Biochemist: Which surface does the nanobody cover on this target, a DUF2218 domain-containing protein from Actinomycetes?

Structural biologist: A mostly helical face, where a hydrophobic patch lies between acidic and basic side chains. All structures and outcomes here are computed predictions and may not reflect real binding.

Biochemist: Here is the target: MSDERSSTASVSTTSPERYAKQLAAHLGRRAQVRQIDGDTEITFDEGACLLQPGDNVLHLRASSRDEDGLAIVKDVVGRHLERFGQRHELRVDWHDE

And the starting nanobody: EVQLVESGGGLVQAGGSLRLSCAASGFTVSSYRMTWYRQAPGKEREWVAAILPDGSTRYADSVKGRFTISRDNSKNTVYLQMNSLKPEDTAVYYCNVFVLDEDLTWGRYWGQGTQVTVSS

Folding the sequences together gives this model.
């Protein structure tokens, strides 16, 4: 058994479901995507990220078995979301747990 | 094209030292997170150390205090100084870079690895 490392971000947006779908569609070309009751899980070789739409917010939870994998998941998901939300100046601020 | 070539592995007695080198081409090592991984027979590849663009370093718990990652930007080369080697450090050591560019294309690139064998 390995200890999971995780980090979270809460991204303010009026379109959390749209961004979750956009992330899933784009990243799903190279990663596994699974739908879980309105949530989206994206799984990479390096770890995973859970996307949880809420009221005017998209919650992100990145996880990995090691520090390097966590950094990669955060970079891939965070930079894609910031690019998709560039017009609205979305920022992804990660908080390691 | 991105290429990574590891060297410096060999056979060493427990308690000894080795310095591994990773010569990089196709990118500038100081611009990316550069990492060392290792894989022992029958085990999964595990992360060992990283050096970040700002020069800060990170280590797996199993090697802290014994291994030091560094780089020489003029030679575009990353090093892993391994001191106080133990038989459990026996593995193939791989240099790795993760690239995520401005158009959001990403990939991981690996060298062919260099064998380190630590005898008791």
């Amino acid at each position: 058994m390995s200890d999971e490392r995780s980090s979270t971000a809460s991204v303010s947006t009026t379109s959390p479901e749209r961004y979750a779908k956009q992330l899933a569609a784009h990243l799903g070309r190279r990663a596994q995507v699974r739908q879980i009751d309105g949530d989206t899980e994206i799984t990479f070789d390096e770890g995973a990220c859970l996307l949880q739409p809420g009221d005017n917010v998209l919650h992100l939870r990145a996880s990995s078995r090691d520090e390097d994998g966590l950094a990669i998941v955060k970079d891939v998901v965070g930079r894609h979301l910031e690019r998709f939300g560039q017009r609205h100046e979305l920022r992804v601020d990660w908080h390691d747990e | 094209e991105v290429q990574l070539v590891e060297s410096g592995g060999g056979l060493v007695q427990a308690g000894g030292s080795l310095r591994l080198s990773c010569a990089a081409s196709g990118f500038t090592v100081s611009s990316y997170r550069m990492t060392w991984y290792r894989q022992a027979p029958g085990k999964e590849r595990e992360w060992v150390a990283a050096i970040l663009p700002d020069g800060s370093t990170r280590y797996a718990d199993s090697v802290k205090g014994r291994f030091t990652i560094s780089r020489d930007n003029s030679k575009n080369t990353v090093y892993l100084q391994m001191n106080s080697l133990k038989p459990e450090d026996t593995a193939v050591y791989y240099c790795n870079v993760f690239v995520l560019d401005e158009d959001l294309t990403w990939g991981r690139y690996w060298g062919q690895g260099t064998q380190v064998t630590v005898s008791s």

Structural biologist: Numbering runs sequentially along each chain, without an antibody scheme. The binder's CDR3 lies across target Ile72 and Val76, while its CDR1, CDR2 and framework meet Glu67 and Asp68. Each variant is made from the baseline, the best design so far, and swapped residues are always the binder's.

Biochemist: Following F98Y and W106Q, how does the binder compare with the baseline?

Structural biologist: It is predicted to bind far worse, with no reliable pose. In CDR3, Phe98 covers target Ile72 and Val76, while Trp106 packs against Leu27, Arg30, Val76 and His80. Glutamine probably cannot replace that broad ring, though the swaps aren't separated.

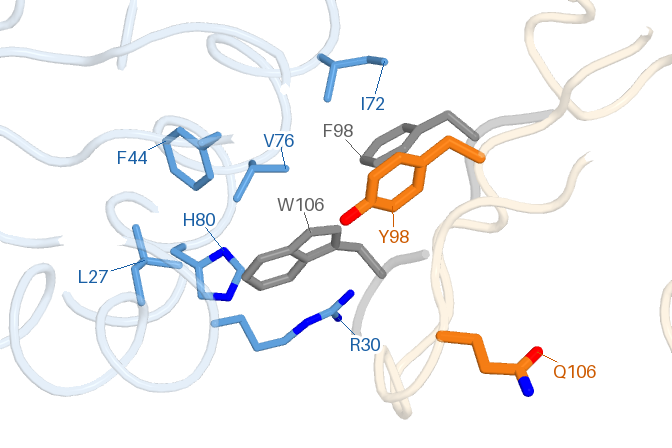
W106Q and F98Y on the baseline pose near target Arg30, Ile72 and Val76, with old side chains gray, new ones orange and target residues blue. Here and below, any dashes link polar atoms that lie close in one sampled model; some don't hold up in repeat predictions, and the text doesn't count them.

Biochemist: Assume R33P and R58L are introduced. Does binding drop?

Structural biologist: Yes, a steep drop is predicted, and the pose is uncertain. Arg33 in CDR1 forms a salt bridge with target Asp68, and Arg58 in CDR2 with Glu67. Neither replacement offers a charge.

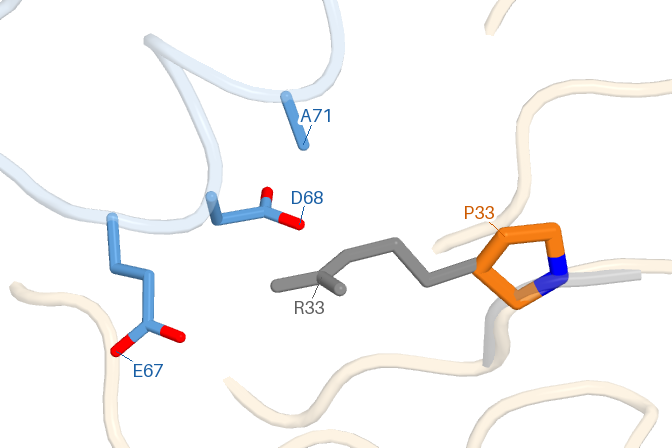
R33P on the baseline pose, near target Glu67 and Asp68.

Biochemist: Which way do F98V and R108S shift affinity?

Structural biologist: Sharply downward, in a prediction with no convincing pose. Arg108 in CDR3 pairs with target Glu46 and Asp68 and, like Phe98, touches Ile72. Shortening both probably uncovers that patch, besides removing the charge.

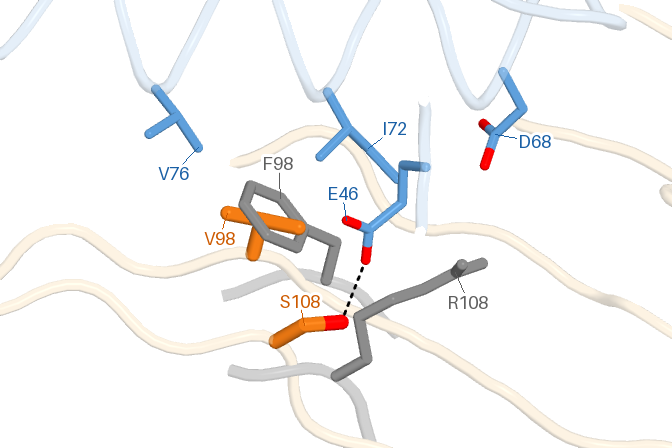
R108S and F98V near target Glu46, Asp68 and Ile72.

Biochemist: Tell me what R33Q with W106I does to affinity.

Structural biologist: It lowers predicted affinity greatly, leaving the placement unresolved. Glutamine cannot form a salt bridge with target Asp68, and isoleucine lacks tryptophan's flat face. Either could matter.

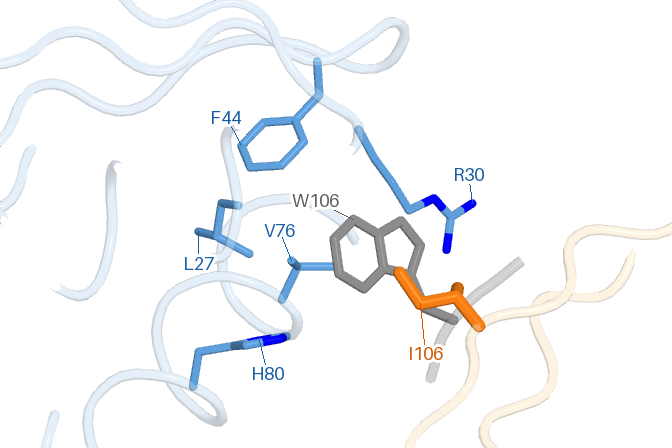
W106I on the baseline pose, near target Leu27, Arg30 and His80.

Biochemist: Do F98Y and L100T sacrifice binding strength?

Structural biologist: Yes, much of the predicted strength, and no clear pose emerges. Leu100 in CDR3 rests against target Asp75 and Arg79, and threonine may be too short. The added hydroxyl at 98 can't be judged separately.

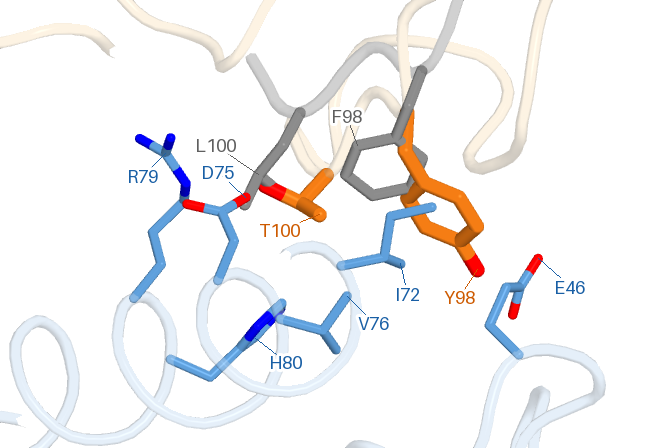
L100T and F98Y near target Asp75, Val76 and Arg79.

Biochemist: How does the variant with L100M and L104R compare?

Structural biologist: Its modelled binding is far weaker, without a dependable pose. Methionine keeps 100 hydrophobic, but Leu104 in CDR3 lies against target Arg79, His80 and Arg83, where another positive charge plausibly meets repulsion.

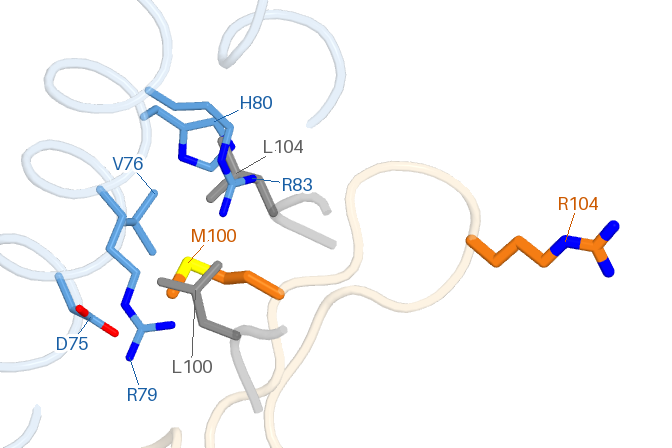
L100M and L104R near target Arg79, His80 and Arg83.

Biochemist: Suppose we take R58D and L100S. Is binding expected to fall?

Structural biologist: Yes, a long way, and the docking is uncertain. Aspartate would face target Glu67 with a like charge, and serine offers Arg79 little to pack against.

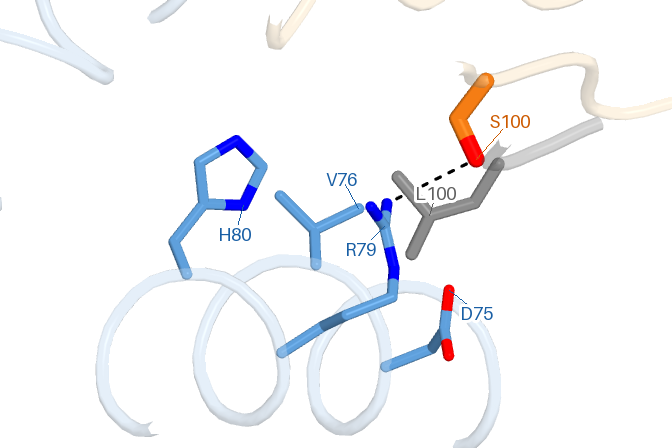
L100S near target Asp75 and Arg79.

Biochemist: Predict the direction for L100I, E102R and W106T.

Structural biologist: Downward; affinity likely plunges, with no trustworthy pose. The backbone of Glu102 in CDR3 hydrogen-bonds to target Arg83, so arginine there puts like charges close together. Losing the ring at 106 or reshaping 100 may also contribute.

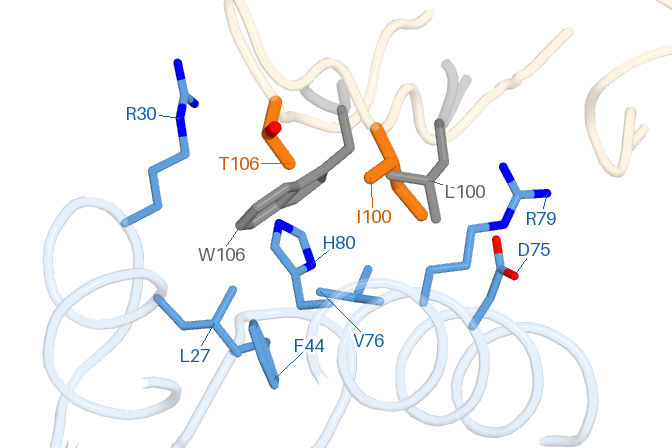
L100I and W106T near target Arg30, Val76 and Arg79.

Biochemist: What do L104Q and R108V do to affinity?

Structural biologist: They lower it heavily in the prediction, and the pose is unsettled. Glutamine makes the contact with target His80 more polar, while valine cannot pair with Glu46 or Asp68.

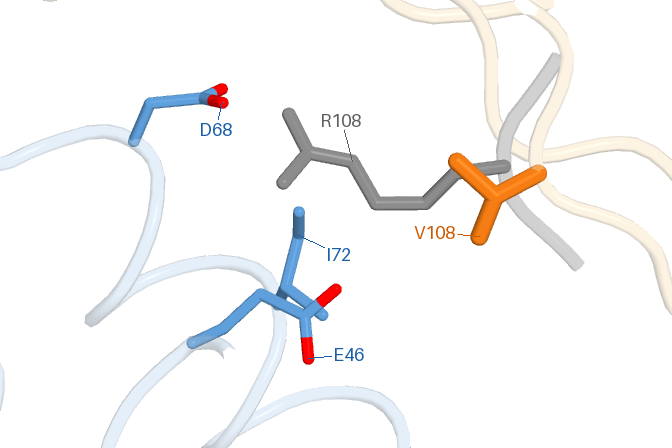
R108V on the baseline pose, near target Glu46, Asp68 and Ile72.

Biochemist: Is strength sacrificed with T35D, G107R and R108F?

Structural biologist: Yes, the computed loss is large, with no firm placement. Thr35 in CDR1 only grazes target Asp68, and Gly107 in CDR3 grazes Arg30. Both swaps bring like charges together, and phenylalanine removes the salt bridges at 108.

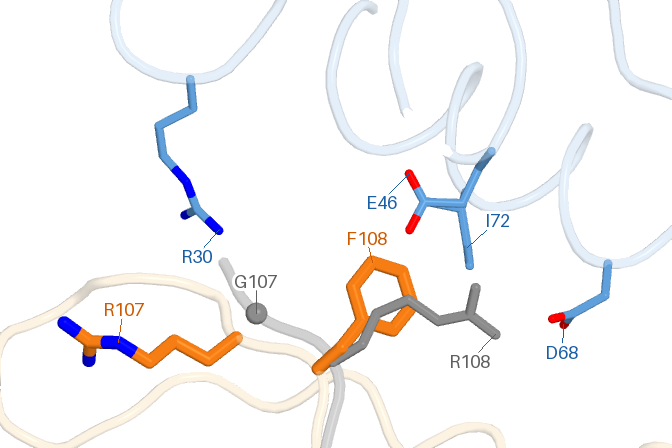
R108F and G107R on the baseline pose, near target Arg30, Glu46 and Asp68.

Biochemist: Following R33L and L104A, how does the binder fare?

Structural biologist: Far worse in predicted binding, with its orientation undetermined. Leucine gives up the charge pairing with target Asp68, and alanine probably falls short of His80 and Arg83. The baseline remains the starting design.

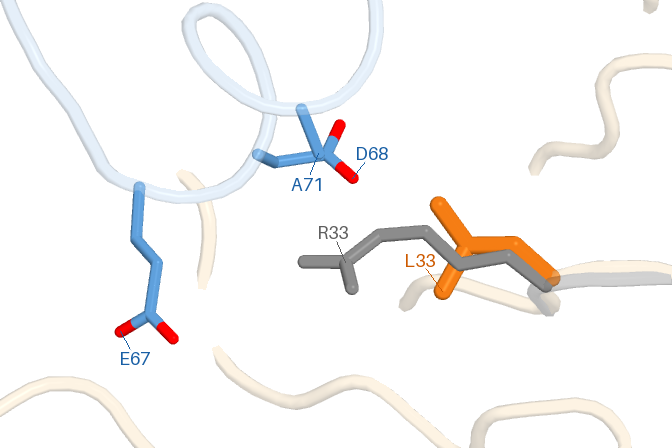
R33L on the baseline pose, near target Glu67 and Asp68.

Biochemist: Assume L100M and W106Y. Is binding predicted to drop?

Structural biologist: No, it's predicted to rise, and this becomes the baseline. Met100 still packs against target Asp75 and Arg79 and adds Val76, though the backbone bond to Arg79 goes. Tyr106 loses Leu27 but keeps Arg30, Val76, His80 and the backbone bond to Arg30. Methionine's flexible reach may help, which would point to Arg104 as the trouble in the earlier methionine variant.

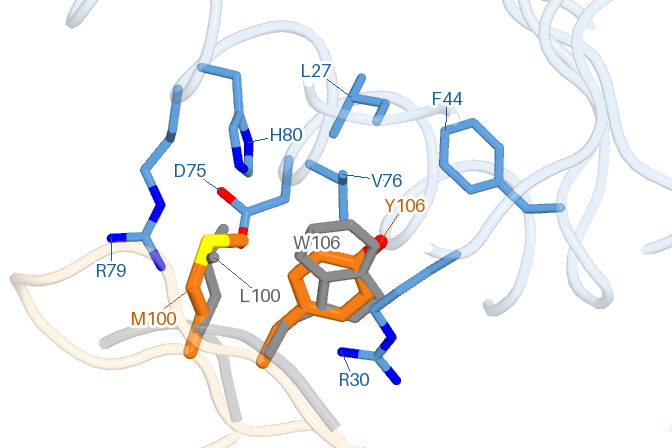
W106Y and L100M near target Arg30, Val76, Arg79 and His80.

Biochemist: In which direction do R58D and Y106W move affinity?

Structural biologist: Downward; affinity likely drops, so the baseline stands. Asp58 makes no lasting contact where arginine paired with target Glu67, and framework Trp47 loses target Asp66. Trp106 trades His80 for Phe44, and binder Phe98 gains Asp75. The charge reversal is the likelier cause.

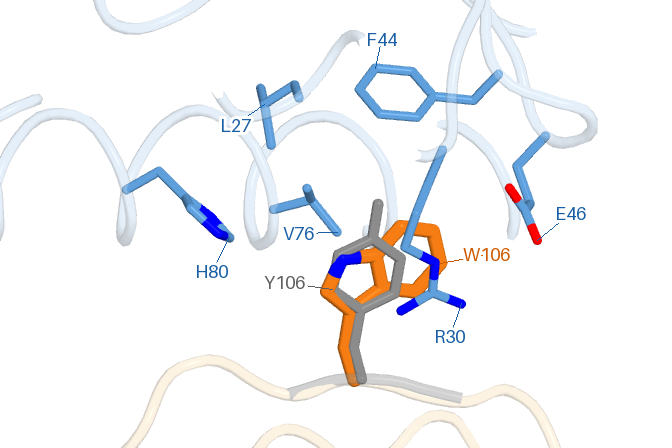
Y106W near target Arg30, Phe44 and Val76.

Biochemist: Tell me what F98Y, V99Q and Y106W do.

Structural biologist: They raise predicted affinity, giving a new baseline that retains Met100. Tyr98 keeps target Ile72 and Val76 and hydrogen-bonds to Asp75, which Met100 releases. Trp106 adds Leu27 and Phe44, and Leu104 gains a backbone bond to His80. Position 99 makes no steady contact before or after, so contacts don't explain any part it plays. The credit can't be divided, but Tyr98 is evidently acceptable in this setting.

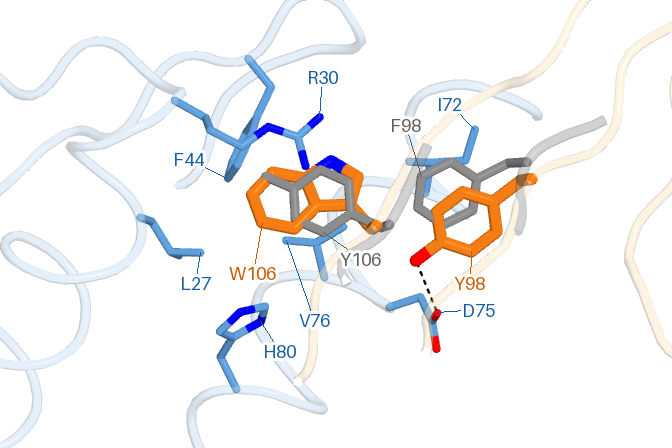
Y106W and F98Y near target Leu27, Phe44, Asp75 and Val76.

Biochemist: Do R33E, R58K and R108Y cost binding strength?

Structural biologist: Yes, a great deal by prediction, and no credible pose remains. Arg33 and Arg108 both pair with target Asp68; one turns acidic and the other neutral. Lysine at least keeps a positive charge for Glu67.

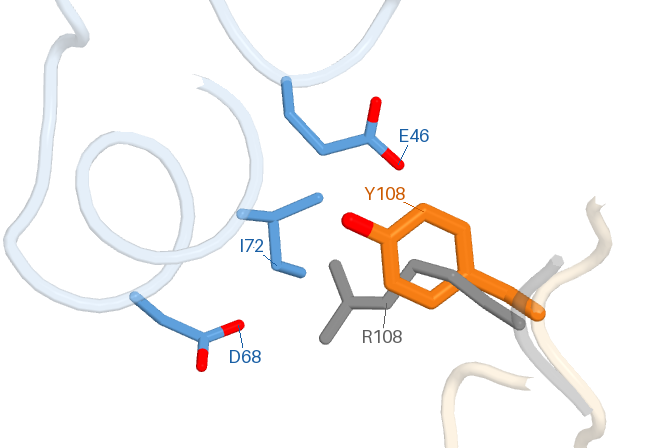
R108Y on the baseline pose, near target Glu46, Asp68 and Ile72.

Biochemist: With Y98E and E102D, how does binding compare?

Structural biologist: It is expected to be far worse, and the arrangement is unclear. Glutamate replaces the ring over target Ile72 and Val76 with an acid near Asp75. The swap at 102 looks milder, since its bond to Arg83 uses the backbone.

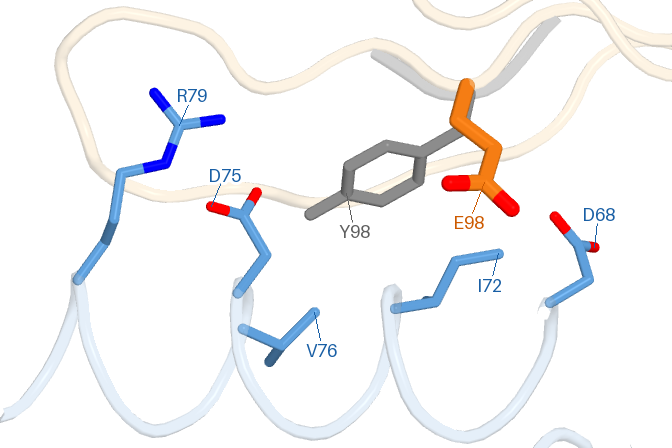
Y98E on the baseline pose, near target Ile72, Asp75 and Val76.

Biochemist: Suppose Y98F and W106T go in. Does binding drop?

Structural biologist: Yes, it's predicted to drop sharply. Phe98 loses target Asp75, which Met100 picks up again. Thr106 makes a hydrogen bond to Arg30 but none of tryptophan's packing. Leu104 also loses its bond to His80, and Arg108 leaves Ile72, suggesting the rings support neighbouring contacts.

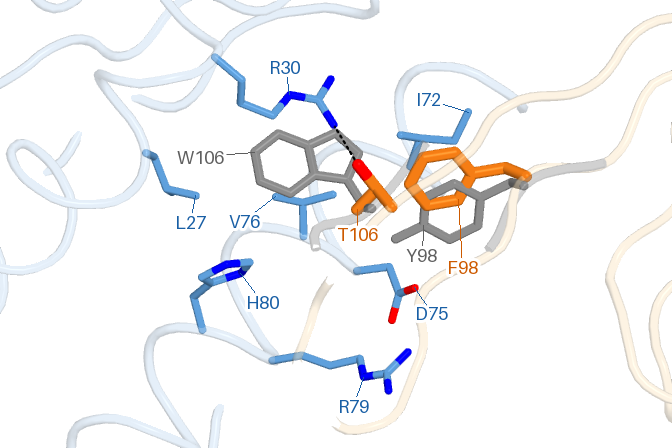
Y98F and W106T near target Arg30, Asp75 and His80.

Biochemist: Which way does affinity go with Y98F, M100I and W106F?

Structural biologist: Steeply down, according to the prediction. Phe98 loses target Asp75, Ile100 loses Val76, and Phe106 loses Leu27, Phe44 and the backbone bond to Arg30. Leu104's bond to His80 goes too. Conservative swaps apparently add up.

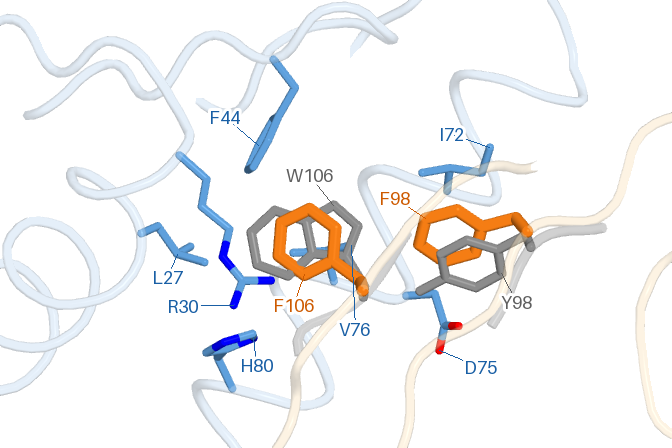
W106F and Y98F near target Leu27, Arg30, Phe44 and Asp75.

Biochemist: Which design is best overall?

Structural biologist: The one carrying F98Y, V99Q and L100M, with Trp106 restored. It is predicted to bind far better than the start, with a confidently modelled interface: EVQLVESGGGLVQAGGSLRLSCAASGFTVSSYRMTWYRQAPGKEREWVAAILPDGSTRYADSVKGRFTISRDNSKNTVYLQMNSLKPEDTAVYYCNVYQMDEDLTWGRYWGQGTQVTVSS

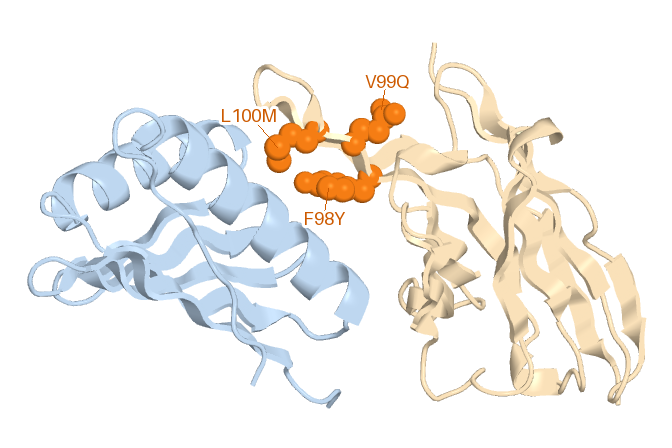
The final complex, with the target pale blue, the binder pale orange and side chains that differ from the start as orange spheres.

Biochemist: So what does this target want from a binder?

Structural biologist: The predictions favor binder arginines at 33, 58 and 108, facing target Asp68, Glu67 and Glu46. In the framework, Tyr37 and Trp47 back them up, and binder Glu44 pairs with target Arg65. In CDR3 they favor tyrosine at 98, covering Ile72 and Val76 while bonding to Asp75, methionine at 100 reaching Val76, and leucine at 104 against His80 and Arg83. Position 106 suits a large aromatic, tryptophan or tyrosine, lying against Arg30, Val76 and His80.

Since the swaps always come in groups, each preference is an inference. Still, the predictions argue against removing the positive charges that face the acidic patch, adding acids there, putting arginine near the target's Arg30, Arg79 or Arg83, and shrinking the side chains at 98, 100, 104 and 106.